A nanobody against TFB5, swap by swap

The starting design was a 124-residue nanobody modelled against TFB5, a subunit of general transcription and DNA repair factor IIH, from Eurotiomycetidae. Every structure and outcome here was computed, and none was measured.

Target sequence: MPRAVRGVLIECDPSVKAIILKYDEERHDYIVEDLDDDRHLVIKESQLQNLKARLGKELDDKVMQPDESESE

Starting design: QVQLVESVGGLVQPGDSLRLSCAASGPFSLIALVAWFRQVPGKEREFVSHINSDGRTKYADSVEGRFTISRDSAKRTVYLQMNTLAPEDTAAYYCAADILYIDDEDDDSGFDSWGQGTLVTVSS

Predicted structure:
């Protein structure tokens, strides 16, 4: 049996929360607790960086962004 | 990634006011937190203020009562109104944004997007 898992409370847009919930369905890797609202989750501290990276990639794929080469 | 563009700062006198703006490109509605930080040369960057998507605000003790952070979602902009400026407020001011808000996060390690910085000088 696992011991207590360190969690971090996050707040985000409801559409971002929905994406995180979808990610967690696969292996239950991310979420310690889903608060009964549309904006908050408790995320495993050890997974926070992985979650941010995965979210960043997905949102970049869906949103047009200026190119980093702008600084040339 | 969201790009942030800060307004031009300025040179002002003690007691003056100045308003900084931080305009975001991209999906402003996904931003959970916008913060202002400042840095005096030779010192660590310090927290000034933040505002979340609900309009909840936080201020460093050194600026509370003098500075006001606000947001205008229609203009995709966050403002920092700085009143009663003093020489100790002289710094480069940076805005930063994050799609996740973490209530305990007052340091700059969690922010993905940063503005270029704008200099505010309050003469002594």
């Amino acid at each position: 049996m696992p011991r207590a898992v360190r969690g971090v409370l996050i707040e985000c847009d409801p559409s971002v929360k929905a994406i995180i919930l979808k990610y967690d369905e696969e292996r239950h890797d991310y979420i310690v607790e889903d608060l009964d609202d549309d904006r908050h989750l408790v995320i495993k501290e050890s997974q926070l960086q992985n979650l941010k990276a995965r979210l960043g990639k997905e949102l970049d794929d869906k949103v047009m962004q200026p190119d980093e080469s702008e600084s040339e | 990634q969201v790009q942030l563009v800060e307004s031009v700062g300025g040179l002002v006198q003690p007691g003056d006011s100045l308003r900084l703006s931080c305009a975001a490109s991209g999906p402003f509605s996904l931003i959970a937190l916008v913060a202002w930080f400042r840095q005096v040369p030779g010192k660590e960057r310090e927290f000034v203020s933040h505002i979340n998507s609900d309009g909840r605000t936080k201020y460093a003790d050194s600026v509370e009562g003098r500075f006001t952070i606000s947001r205008d979602s229609a203009k995709r902009t966050v403002y920092l109104q700085m009143n009663t400026l003093a020489p100790e407020d002289t710094a480069a001011y940076y805005c930063a944004a994050d799609i996740l808000y973490i209530d305990d996060e007052d340091d700059d390690s969690g922010f993905d997007s940063w503005g270029q910085g704008t200099l505010v000088t309050v003469s002594s």

Numbering is sequential along each chain, with no antibody scheme applied. The binder's CDR3 loop made most of the contacts: Y101 paired backbones with target E11, D98 and G110 engaged target K52, and I99, L100 and I102 lay against target L55, I10 and V8. In CDR2, N52, D54 and R56 gathered around target E11, and S53 hydrogen-bonded to target R39. Binder Q1, P27 and L30 met target D60, V63 and D13, respectively.

The first variant carried D112→S in CDR3, where the aspartate had grazed target K52. With this swap included, the binder was predicted to track the starting design closely. The serine had no lasting contact, so the charge seemed dispensable. D112 stayed.

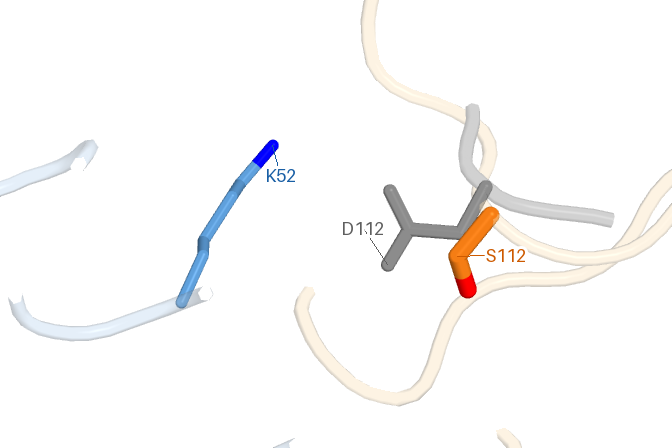
D112→S near target K52, with the old side chain gray, the new one orange and the target blue. Only one of the repeated predictions is pictured each time, with dashes for its possible hydrogen bonds; the discussion ignores those that don't recur across predictions.

D103→V replaced a CDR3 aspartate that only brushed target L9. In the calculations, the swap appeared to boost binding, making this the best design so far. V103 lay against L9 and hydrogen-bonded to it backbone to backbone, although binder I102 lost target V8. Valine favors extended backbones, which probably helped it pair with this target strand.

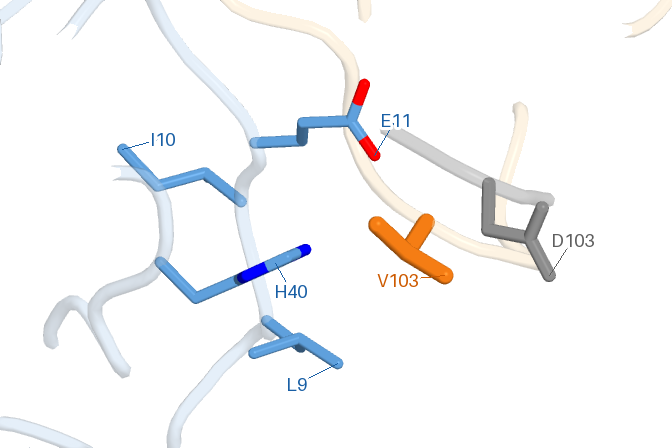
D103→V with target L9, I10, E11 and H40.

G110→Q changed a CDR3 glycine whose backbone hydrogen-bonded to target K52. Judged against the best design so far, it improved predicted binding and was carried forward with V103. Q110 made the same backbone bond, so the contacts did not explain the gain.

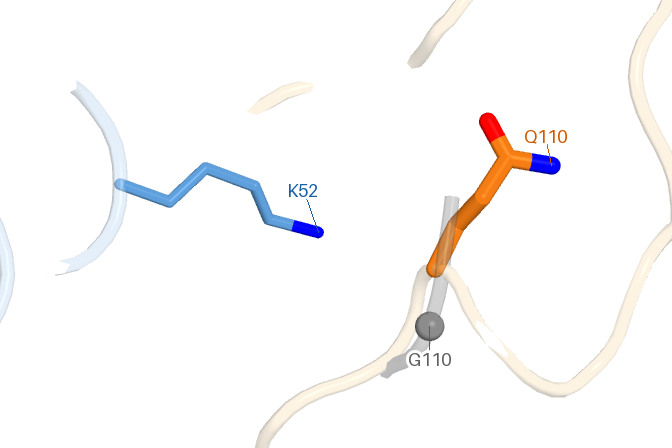
G110→Q with target K52.

F111→Y added a hydroxyl to a CDR3 ring in marginal contact with target K52. Predicted binding stayed put, and F111 was retained. The tyrosine made no consistent contact, suggesting that the hydroxyl had no partner within reach.

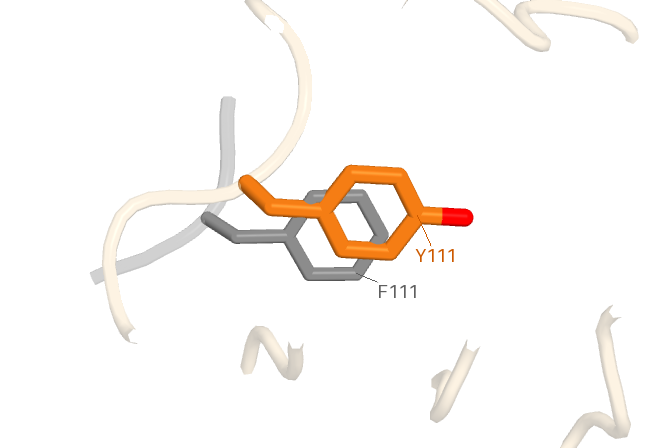
F111→Y, with no target residue near enough to draw.

L100→G removed a CDR3 side chain that rested against target I10, C12 and L55. This variant was predicted to fall far short of the best design so far and was dropped. It could not be placed reliably on the target. Lost hydrophobic contact and a looser loop were both plausible causes.

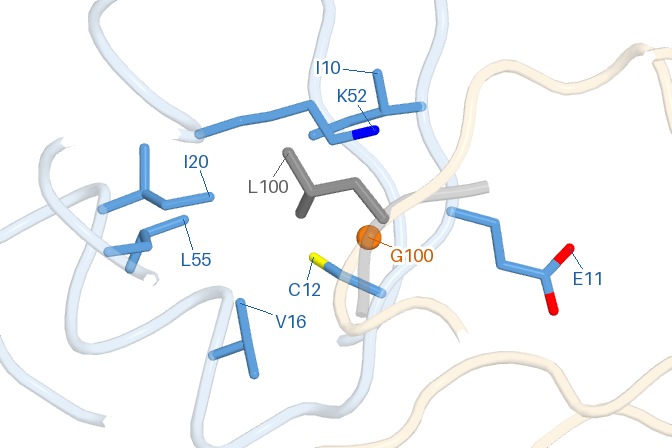
L100→G amid target residues including I10, C12 and L55.

S29→T enlarged a CDR1 serine that skimmed target D13. With threonine in place, the binder was expected to stay level with the best design so far. The contact remained faint, so the extra methyl apparently added little, and S29 stayed.

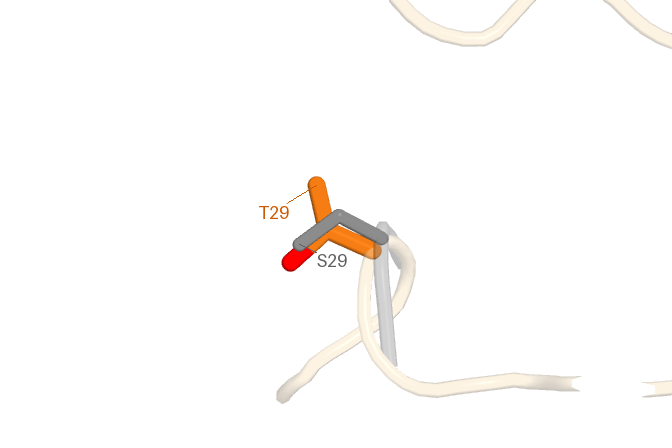
S29→T, with no target residue near enough to draw.

F111→L returned to the CDR3 phenylalanine at the fringe of target K52. In the modelling, the swap appeared neutral and was not kept. Like tyrosine, leucine made no stable contact, suggesting that this position contributed little to the interface.

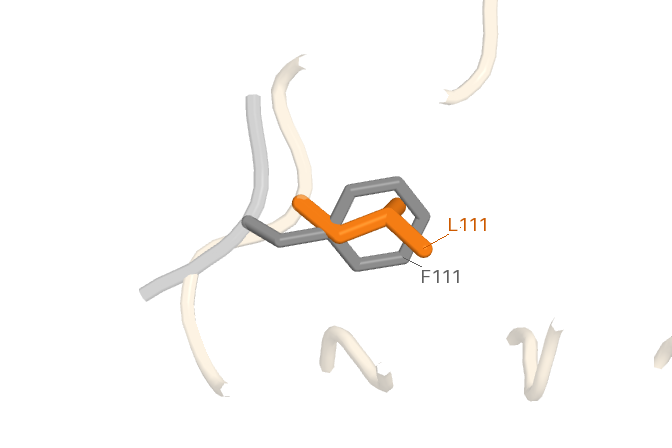
F111→L, with no target residue near enough to draw.

L100→V shortened the CDR3 leucine lying against target I10, C12 and L55. Judged against the best design so far, it left predicted binding about the same, and L100 stayed. Of those contacts, valine kept only I10. Given the glycine result, a smaller hydrophobic side chain seemed sufficient where none at all was not.

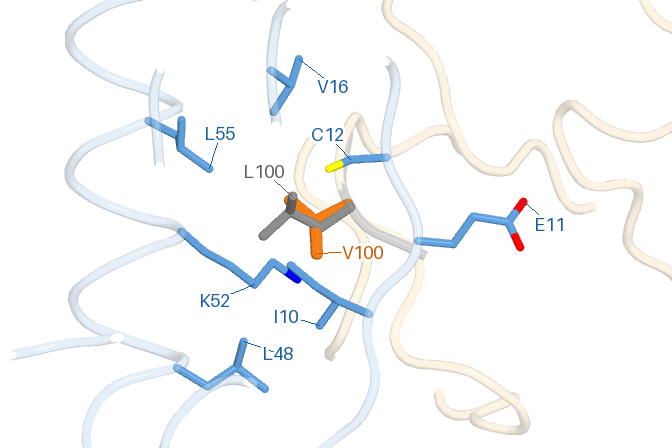
L100→V amid target residues including I10, C12 and L55.

D98→N neutralized the CDR3 aspartate that formed a salt bridge with target K52. Computed binding held steady, and D98 was retained. The asparagine had no persistent contact, binder Q110 lost its bond to K52, and binder I99 traded target L55 for V16. Either that shift compensated, or the bonds to K52 were worth little.

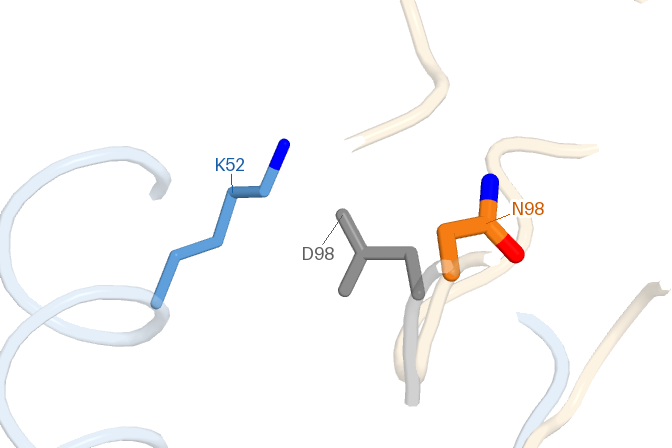
D98→N with target K52.

I99→V trimmed a CDR3 isoleucine seated against the target's helical L55 and L59. With this swap, the binder was predicted to keep pace with the best design so far. Valine held only L59, which apparently provided enough hydrophobic contact. I99 stayed.

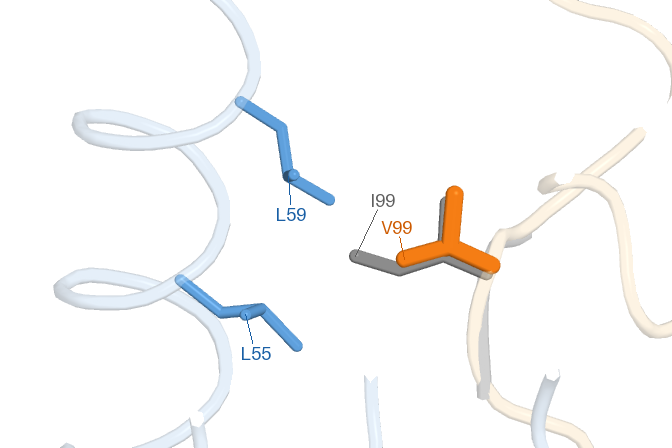
I99→V with target L55 and L59.

Y101→G removed the CDR3 ring lying along target E11, at a position that also paired with E11's backbone. In the predictions, the swap appeared to compromise binding, and it was dropped. The backbone bond survived but the packing did not, suggesting that the tyrosine side chain mattered in its own right.

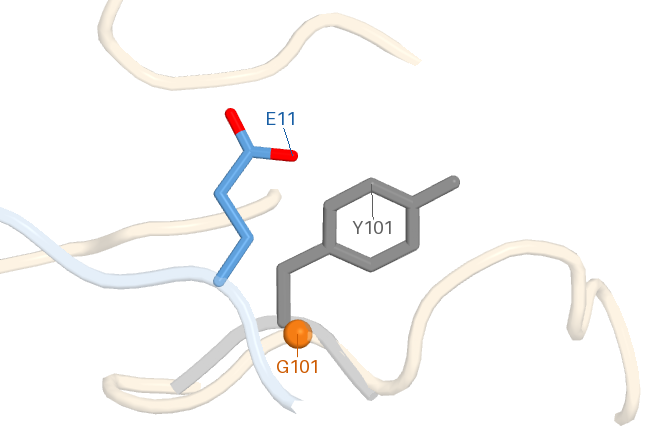
Y101→G with target E11.

Y101→S put a small polar residue in place of that same ring against target E11. Compared with the best design so far, it diminished predicted binding, so Y101 stayed. Serine kept the backbone bond and still touched E11, but binder N52 lost its hydrogen bond to that glutamate. Together, the two swaps suggested that a small residue could not match tyrosine's broad surface or its support of the site.

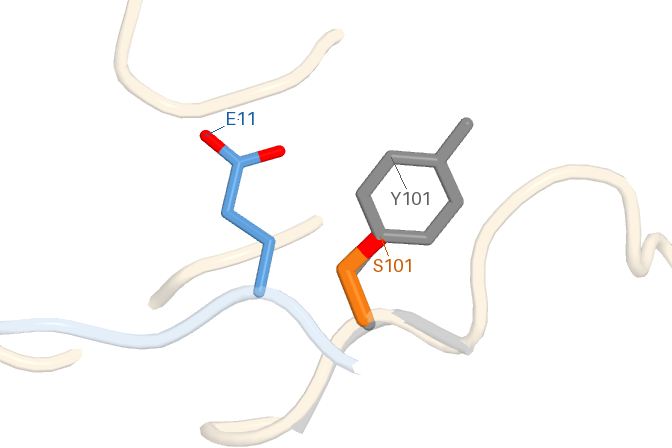
Y101→S with target E11.

I102→V shortened a CDR3 isoleucine that now leaned on target L48. Modelled binding hardly moved, and I102 was retained. Valine only grazed target V8, L9, I10 and L48, so close packing here seemed optional.

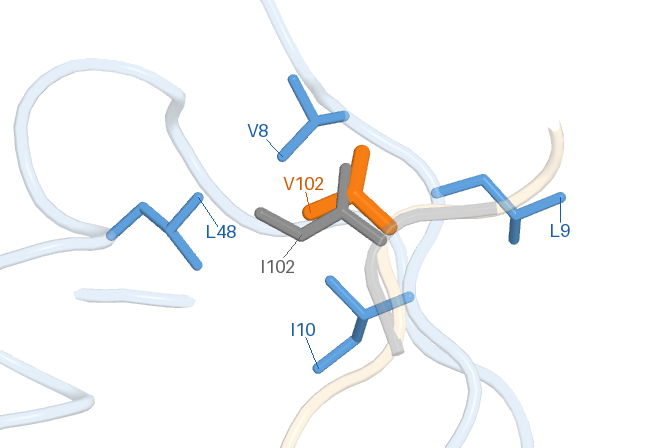
I102→V with target V8, L9, I10 and L48.

S53→Q lengthened a CDR2 serine that by now had only slight contact with target E11 and R39. The binder carrying it was predicted to outperform the best design so far and took its place. Q53 hydrogen-bonded to target D13 and R39 and rested against D13. The longer amide, able to both donate and accept hydrogen bonds, probably reached these charged loop residues more easily.

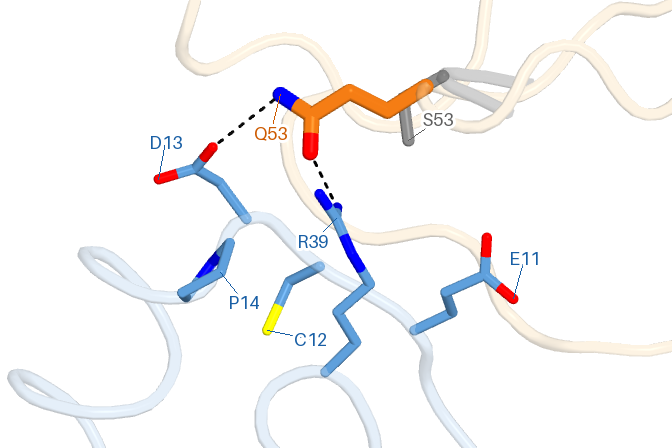
S53→Q with target E11, C12, D13, P14 and R39.

A32→H put a ring at a CDR1 alanine that lightly touched target E11 and C12. With histidine included, the binder was predicted to underperform the best design so far by a wide margin, and A32 stayed. H32 lay against both residues and hydrogen-bonded to E11, while binder D112 gained a salt bridge to target K52. However, binder L30 lost target D13 and V16. The added bulk may have pushed CDR1 out of position, costing more than the new contacts returned.

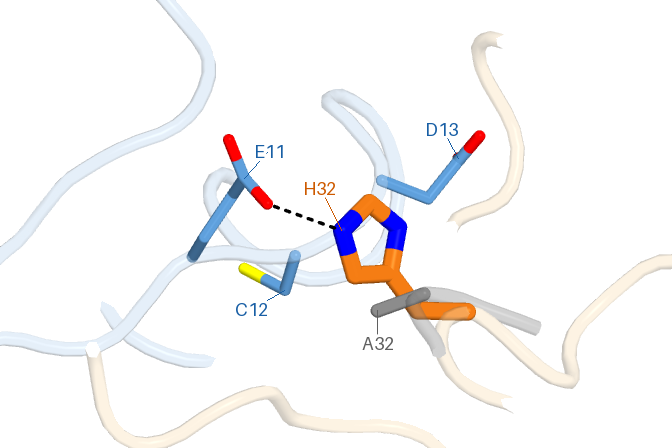
A32→H with target E11, C12 and D13.

I102→V was tried again, now alongside binder Q53, with the isoleucine still against target L48. In the calculations, it again appeared neutral and was not kept. Valine made the same glancing contacts with target V8, L9, I10 and L48, consistent with a tolerant position.

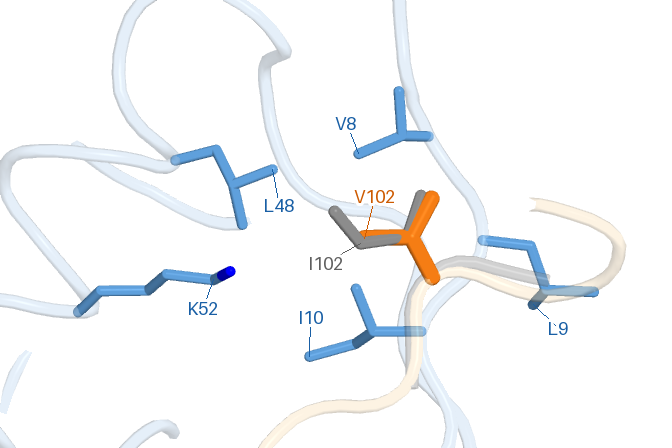
I102→V with target V8, L9, I10, L48 and K52.

The best design overall combined D103→V, G110→Q and S53→Q. It was predicted to bind far better than the start, with moderate confidence in its modelled interface.

Final design: QVQLVESVGGLVQPGDSLRLSCAASGPFSLIALVAWFRQVPGKEREFVSHINQDGRTKYADSVEGRFTISRDSAKRTVYLQMNTLAPEDTAAYYCAADILYIVDEDDDSQFDSWGQGTLVTVSS

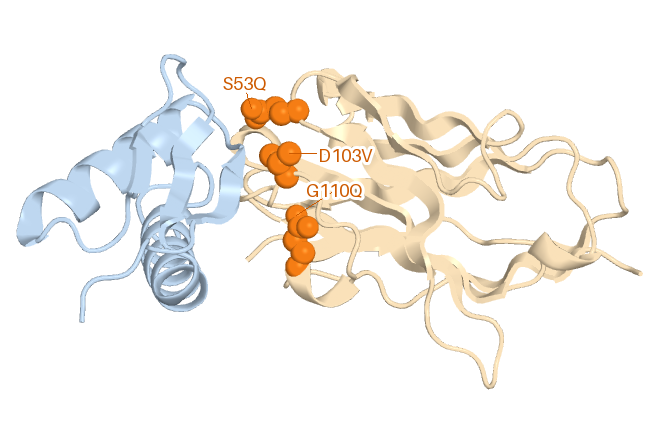
The final complex, with the target pale blue, the binder pale orange and the side chains changed by D103→V, G110→Q and S53→Q as orange spheres.

The predictions favored a binder whose CDR3 paired with the target strand at L9 and E11, through valine at binder position 103 and tyrosine at 101. They called for a hydrophobic side chain at binder position 100 against target I10, either leucine or valine, and preferred the long polar glutamine at 53 to reach target D13 and R39. Glutamine also beat glycine at binder position 110, for no evident reason. Binder positions 99 and 102 tolerated valine, and the swaps tried at 29, 98, 111 and 112 made little difference. The changes to avoid in the binder were glycine at 100, small residues at 101 and a bulky histidine at 32, even though that last swap added contacts.